Mutations in a minibinder against glycine cleavage system H protein

This site on the glycine cleavage system H protein from Actinomycetota mixes exposed aromatic rings with many carboxylates. A binder has to cover the greasy surfaces without burying the nearby acids unpaired. Each effect reported here rests on a computed assessment of a predicted structure, and neither was measured.

Target: MLGRGDPDRSVPATAPRSPWYVAADARRKHADSVDGRKTQVTEASLPEDLRYTREHEWVLKSGDSTVRIGITDYAQRQLNDVVFVQLPDVGKKVTAGEPFGEVESTKSVSDIFAPVNGTISALNEALSDSPELVNTDPYSGGWLVEIAVADAGSLDEALGGMLGAAEYREIIGDE

Starting binder: PPPREITAEMSIPFLYRKVEAVIRDLDNMRARGSKNYDAISKAEILLANRIAAYDEAVRRAAQ

A model of the two together, with the target as the first chain:
């Protein structure tokens, strides 16, 4: 598929759209049959042994110098049905507080922020075919990446600076 | 920051890249022979929404 013009990777304002219209026809046939319900208003259990960020991510220490990252049940409810998770390759360096990926839903998009400095060491490969795991199992099967941190002491310090479940509950209750 | 909707308010080059990304990802699902028809259907809805935003942005710029 030709997705870009010759002169540069800049996007043309008047690019041809014929291939796109084939995909749009498929949309009209399926729009009403895939309406997922986001209306379950339940007090979501927040795992007590996770750390949380103000960017609505949970962080699990998965090894002496590794963490596993996902988004919270609150965050997945705000996004609605997740369609794609855009993740960097294993080996990509990430910087705390900077976005490194995205979660795309039928409704909206949210950036994924690195909670620690480090290097992406694993991706949840199940999400390429089963992105709905982010919605149905956010704290387990819906995990996103693991990050390897260079120094175990600095990892413990960073985790200590994150929110516990009670503190995070206060943040989402204020919203 | 909170989740954001991708709308015609965004720049045309950005909207074009979002359409391309969804097409690529949907093509990859199909090439893998995915049988997750619900996920494919949601991706098709997303693609239509991205195209609609791009088309509207182009229409506004032509006025």
């Amino acid at each position: 598929m030709l997705g870009r013009g010759d002169p540069d990777r800049s996007v043309p304002a008047t690019a041809p759209r014929s291939p796109w219209y084939v995909a749009a026809d498929a949309r009209r046939k399926h729009a009403d049959s895939v309406d997922g319900r986001k209306t379950q208003v339940t007090e979501a259990s927040l795992p007590e042994d996770l750390r949380y960020t103000r960017e609505h991510e949970w962080v699990l220490k998965s090894g002496d110098s590794t963490v596993r990252i996902g988004i919270t049940d609150y965050a997945q409810r705000q996004l609605n049905d997740v369609v794609f998770v855009q993740l960097p390759d294993v080996g990509k360096k990430v910087t705390a507080g900077e976005p490194f990926g995205e979660v795309e839903s039928t409704k909206s998009v949210s950036d994924i922020f690195a909670p620690v400095n480090g290097t992406i060491s694993a991706l949840n490969e199940a999400l390429s075919d089963s992105p709905e795991l982010v919605n149905t199992d956010p704290y387990s099967g819906g995990w996103l990446v693991e990050i390897a941190v260079a120094d175990a002491g600095s990892l413990d310090e960073a985790l200590g600076g994150m929110l516990g479940a009670a503190e995070y509950r206060e943040i989402i209750g204020d919203e | 920051p909170p989740p954001r909707e991708i709308t015609a308010e965004m720049s045309i080059p950005f909207l074009y890249r979002k359409v391309e990304a969804v097409i690529r990802d949907l093509d990859n699902m199909r090439a893998r022979g995915s049988k997750n028809y619900d996920a494919i259907s949601k991706a098709e809805i997303l693609l239509a929404n991205r195209i609609a935003a791009y088309d509207e942005a182009v229409r506004r710029a032509a006025q």

The binder had an N-terminal loop followed by two helices. Each variant was made from, and compared with, the best design so far, called the parent.

Variant 1. I12V/V19H/D55W changed three contacting residues: I12 had packed on target A13, V19 had packed on target W20, and D55 had hydrogen-bonded to target Y21. Predicted affinity went sharply down. The model could not place the variant reliably. A polar histidine against the W20 ring may have been costly, but the mutations could not be separated.

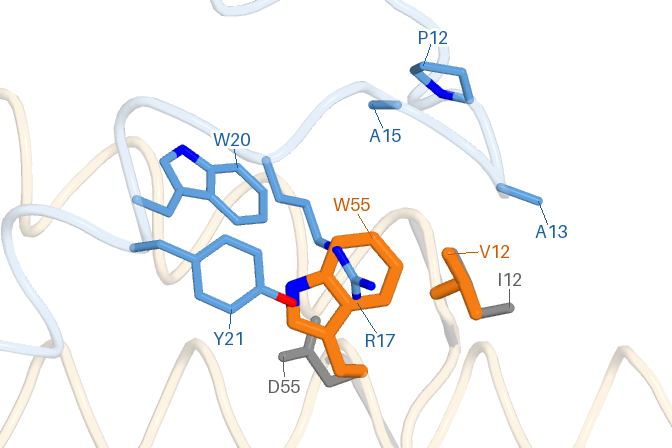
D55W and I12V laid onto the parent's pose near target A13, W20 and Y21, with old side chains gray, new ones orange and target residues blue. In every panel, a dashed line is a polar contact in that particular model; a bond that most other predictions lack is treated as absent in the text.

Variant 2. In P13G/E20K/K42Y, P13 had grazed target V11, E20 had lacked a steady contact, and K42 had packed on target T106 and formed a salt bridge with D81. According to the prediction, the variant bound far worse than the parent. No dependable pose emerged. Tyrosine cannot supply lysine's charge, a plausible cost beside D81.

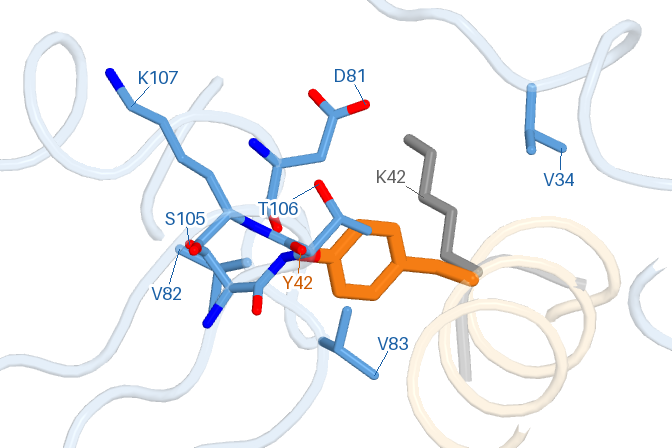
K42Y laid onto the parent's pose near target D81 and T106.

Variant 3. M29F/E44I replaced a methionine resting on target F84 and a glutamate that brushed target R27 and H30. The modeled complex suggested much looser binding. Its arrangement was uncertain. A rigid ring may have fitted less well than flexible methionine, or isoleucine may have suited its polar neighbors poorly.

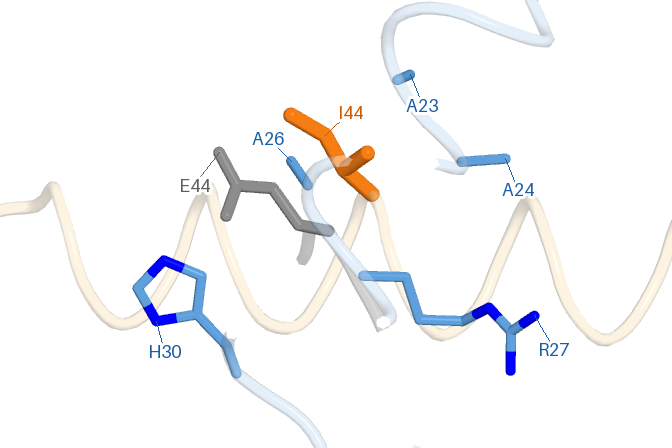
E44I laid onto the parent's pose near target R27 and H30.

Variant 4. Before E5Y/Y16Q/I45E, E5 had lightly touched target K107 and S108, Y16 had packed on target V11 and W20, and I45 had lain against target R27, A31 and V34. Predicted affinity afterward was greatly reduced. No trustworthy pose was found. Two packing residues had become polar, which probably weakened the hydrophobic contact.

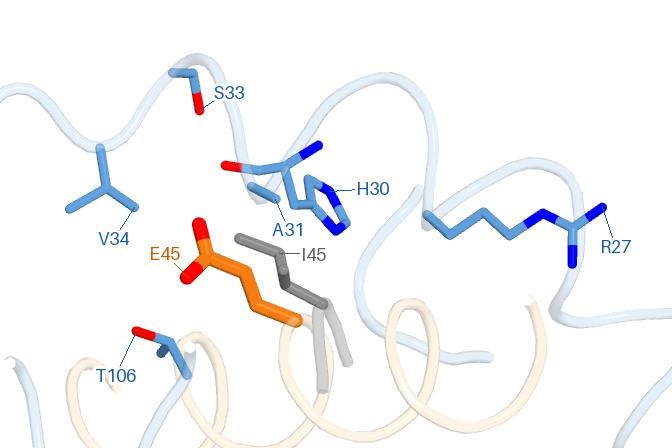
I45E near target R27, A31 and V34.

Variant 5. The binder was changed by P13R/R50H, where P13 had grazed target V11 and R50 had skimmed target E104, S105 and V109. What followed was a severe predicted impairment. The binding geometry was unresolved, and such faint original contacts explained little.

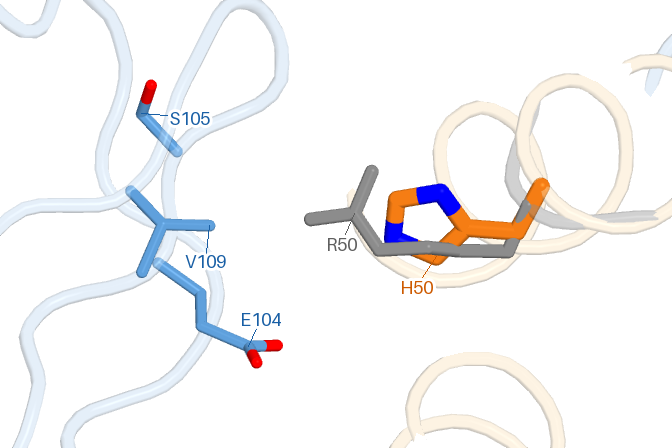
R50H laid onto the parent's pose near target E104, S105 and V109.

Variant 6. D25N/K42H/E44M altered D25, which had packed on target F84 and hydrogen-bonded to Q86, along with K42, the partner of target D81, and E44, at the edge of target R27 and H30. Against the parent, the variant lost heavily on predicted affinity. It had no reliable pose. Histidine, short and mostly neutral, was probably a poor substitute in the salt bridge.

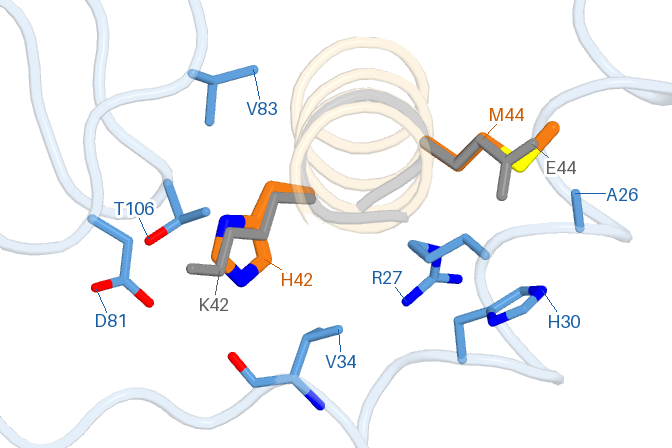
K42H and E44M laid onto the parent's pose near target R27, H30, D81 and T106.

Variant 7. In R4N/L46M, R4 had formed salt bridges with target E102 and D111 and a backbone hydrogen bond with V109, while L46 had packed on target V83 and F84. Computed affinity fell steeply. The model settled on no clear placement. Losing the charge or reshaping the hydrophobic contact could each have been responsible.

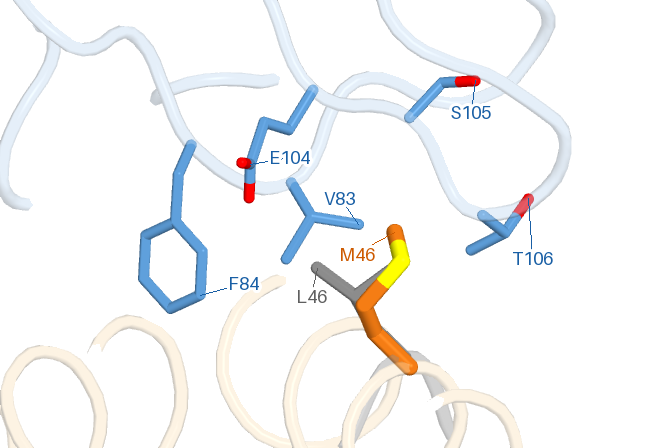
L46M laid onto the parent's pose near target V83 and F84.

Variant 8. K42S/R50S shortened the lysine paired with target D81 and the arginine lying loosely by target E104. The prediction had this variant binding far worse than the parent. Its pose was again uncertain. Removing two positive charges beside acids was a likely cause, although K42 was never mutated alone.

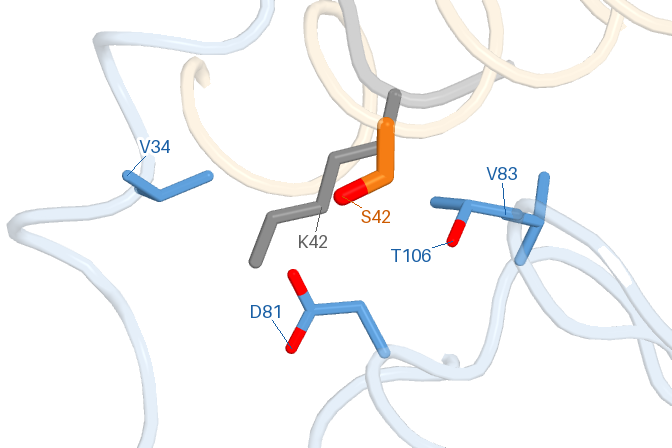
K42S near target D81, V83 and T106.

Variant 9. P13E/A43V replaced the proline near target V11 and an alanine in the second helix that had packed on target F84. Modeling suggested that binding loosened greatly. No convincing complex formed. Valine branches at its beta carbon and suits helices poorly, but every variant lacking P13 had also fared badly, so either mutation was suspect.

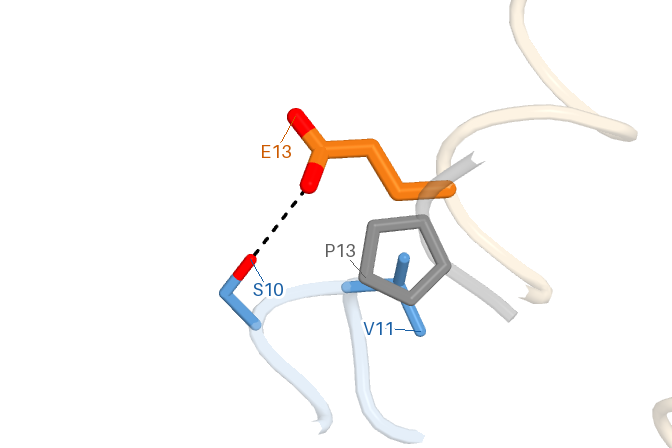
P13E near target S10 and V11.

Variant 10. Before K18Y/V22I, K18 had made salt bridges with target E102 and E104, and V22 had only brushed target F84 and E104. Expected affinity was much reduced. The model could not position the binder with confidence. Depriving two carboxylates of their lysine seemed the likelier cause.

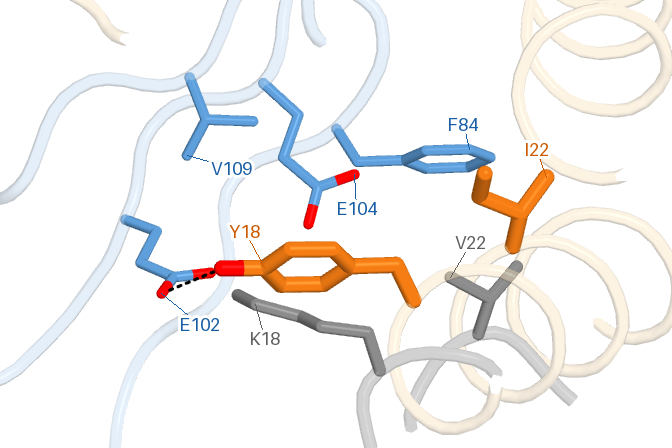
K18Y and V22I near target F84, E102 and E104.

Variant 11. The binder was changed by A43L/R50Y, where A43 had packed on target F84 and R50 had made only marginal contact with target E104, S105 and V109. The result was a large predicted enhancement, and this variant became the parent. L43 reached both V83 and F84 on the target, while Y50 packed on E104 and hydrogen-bonded to it. The pose shifted: binder I6 left target V109 for K107 and S108, gaining a backbone hydrogen bond with K107, and binder R4 lost its salt bridge to E102. Leucine plausibly filled space that alanine had left open, and tyrosine offered both a flat surface and a hydrogen-bond donor. Neither could be credited alone.

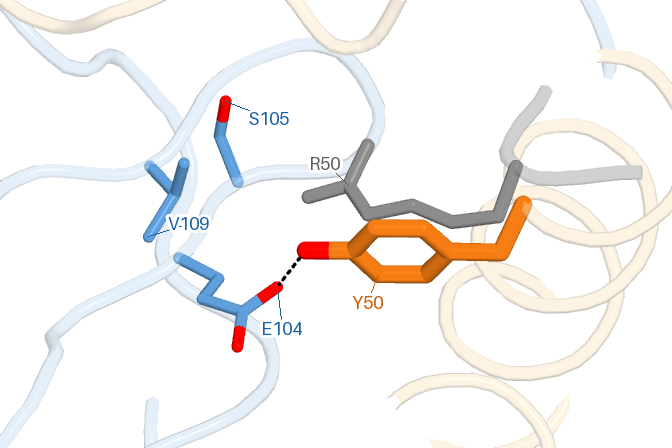
R50Y near target E104, S105 and V109.

Variant 12. D38F/L43I changed D38, which had no steady contact, and L43, which had covered target V83 and F84. Against the new parent, the variant lost badly on predicted affinity. F38 found no partner, and I43 kept only V83. The pose moved, and binder A21 and V22 also came off F84. Together with variant 9, this suggested that beta-branched side chains fit position 43 poorly, though both variants carried a second mutation.

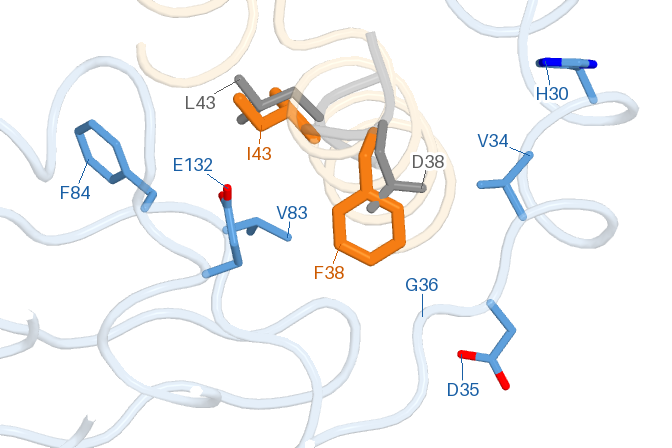
L43I and D38F near target V34, V83 and F84.

Variant 13. D25Y/A39K enlarged D25, which had packed on target F84, and A39, which had packed on target P131. Predicted affinity dropped sharply. Y25 kept F84 and hydrogen-bonded to the backbone of target S128, and K39 bonded to the backbone of S128 and D129. However, the pose shifted, binder R32 lost its hold on S128, and binder M29 left D129. The larger side chains seemed to have displaced existing contacts in making their own.

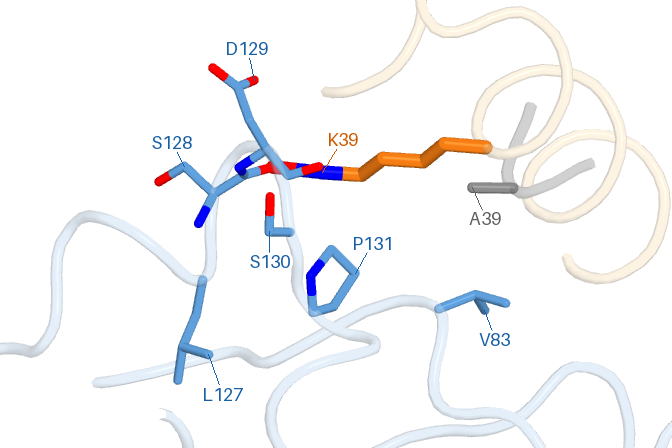
A39K near target S128, D129 and P131.

Variant 14. In Y16W/N36D, Y16 had packed on target W20, and N36 had hydrogen-bonded to target E132 and the backbone of D129. The variant was predicted to bind far worse than the parent. In a shifted pose, W16 lay on target P16, binder V19 lost W20, and D36 scarcely reached D129. Other binder residues, L26 and D27, met W20 instead. Aspartate lacks asparagine's amide donor and was probably repelled by the two acids, while the larger ring may have disturbed the packing.

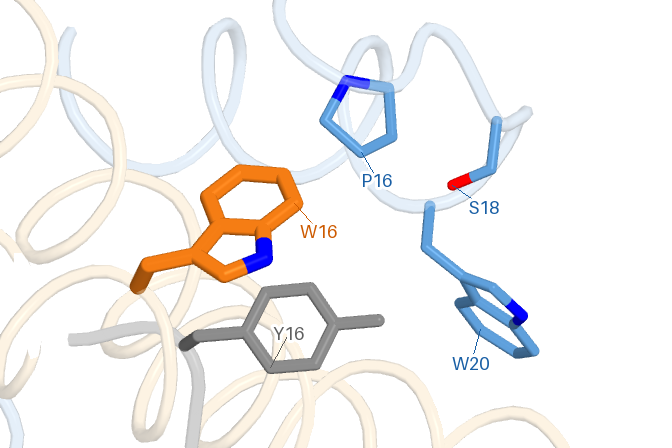
Y16W near target P16, S18 and W20.

Variant 15. E9D/D55E swapped acids at two positions that had no steady target contact in this parent. The modeled complex suggested essentially no change in binding, and the parent was kept. D9 remained free, E55 formed a salt bridge with target R27, and binder L47 gained contact with target A23. The new ion pair may barely have repaid the cost of shedding water.

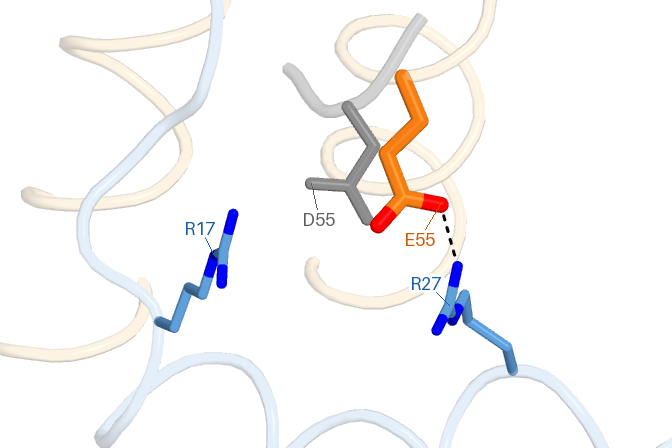
D55E near target R17 and R27.

Variant 16. T7N/A8P/D25Q changed two loop residues without steady target contacts, plus D25, which had packed on target F84. Predicted affinity improved, and the mutations were kept. N7 and P8 stayed clear of the target. Q25 retained F84 and added a hydrogen bond to the backbone of target S128, while binder K18 lost its bond to Q86 and its packing on E104. Glutamine may have offered more reach than aspartate or asparagine without tyrosine's bulk. Proline could also have stiffened the loop, so the credit remained unassigned.

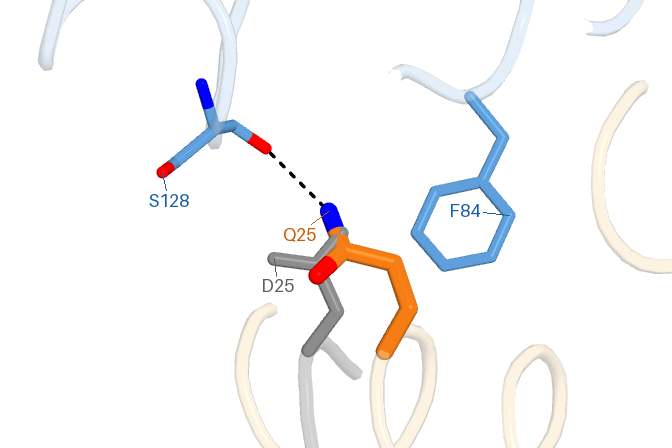
D25Q near target F84 and S128.

The best design was variant 16, which carried T7N/A8P/D25Q/A43L/R50Y. It had a confidently modeled interface and was predicted to bind far better than the starting binder.

Final binder: PPPREINPEMSIPFLYRKVEAVIRQLDNMRARGSKNYDAISKLEILLANYIAAYDEAVRRAAQ

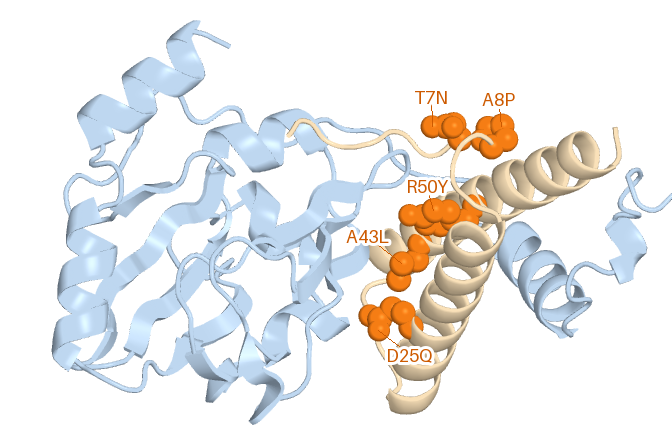
The whole final complex, with the target pale blue, the binder pale orange and side chains that differ from the start as orange spheres.

The predictions favored covering two hydrophobic patches on the target. V83 and F84 were met by binder L43 and L46, with A21, V22 and Q25 also on F84. W20 was met by binder Y16, V19, I23, I51 and Y54. For the target's acids, the favored partners were positive charges or hydrogen-bond donors: binder K42 for D81, R17 and K18 for E102, K18 and Y50 for E104, and R32, S34 and N36 around D129 and E132. Backbone hydrogen bonds from binder R4 and I6 held the N-terminal loop against target V109 and K107.

The predictions went against variants that removed the lysines at binder positions 18 or 42, replaced P13 or Y16, put an acid at 36, used beta branching at 43, or added bulk at 25 and 39 together. Since every variant combined mutations, these preferences were inferences. The combination most favored was leucine at 43, tyrosine at 50 and glutamine at 25, with the lysine salt bridges left intact.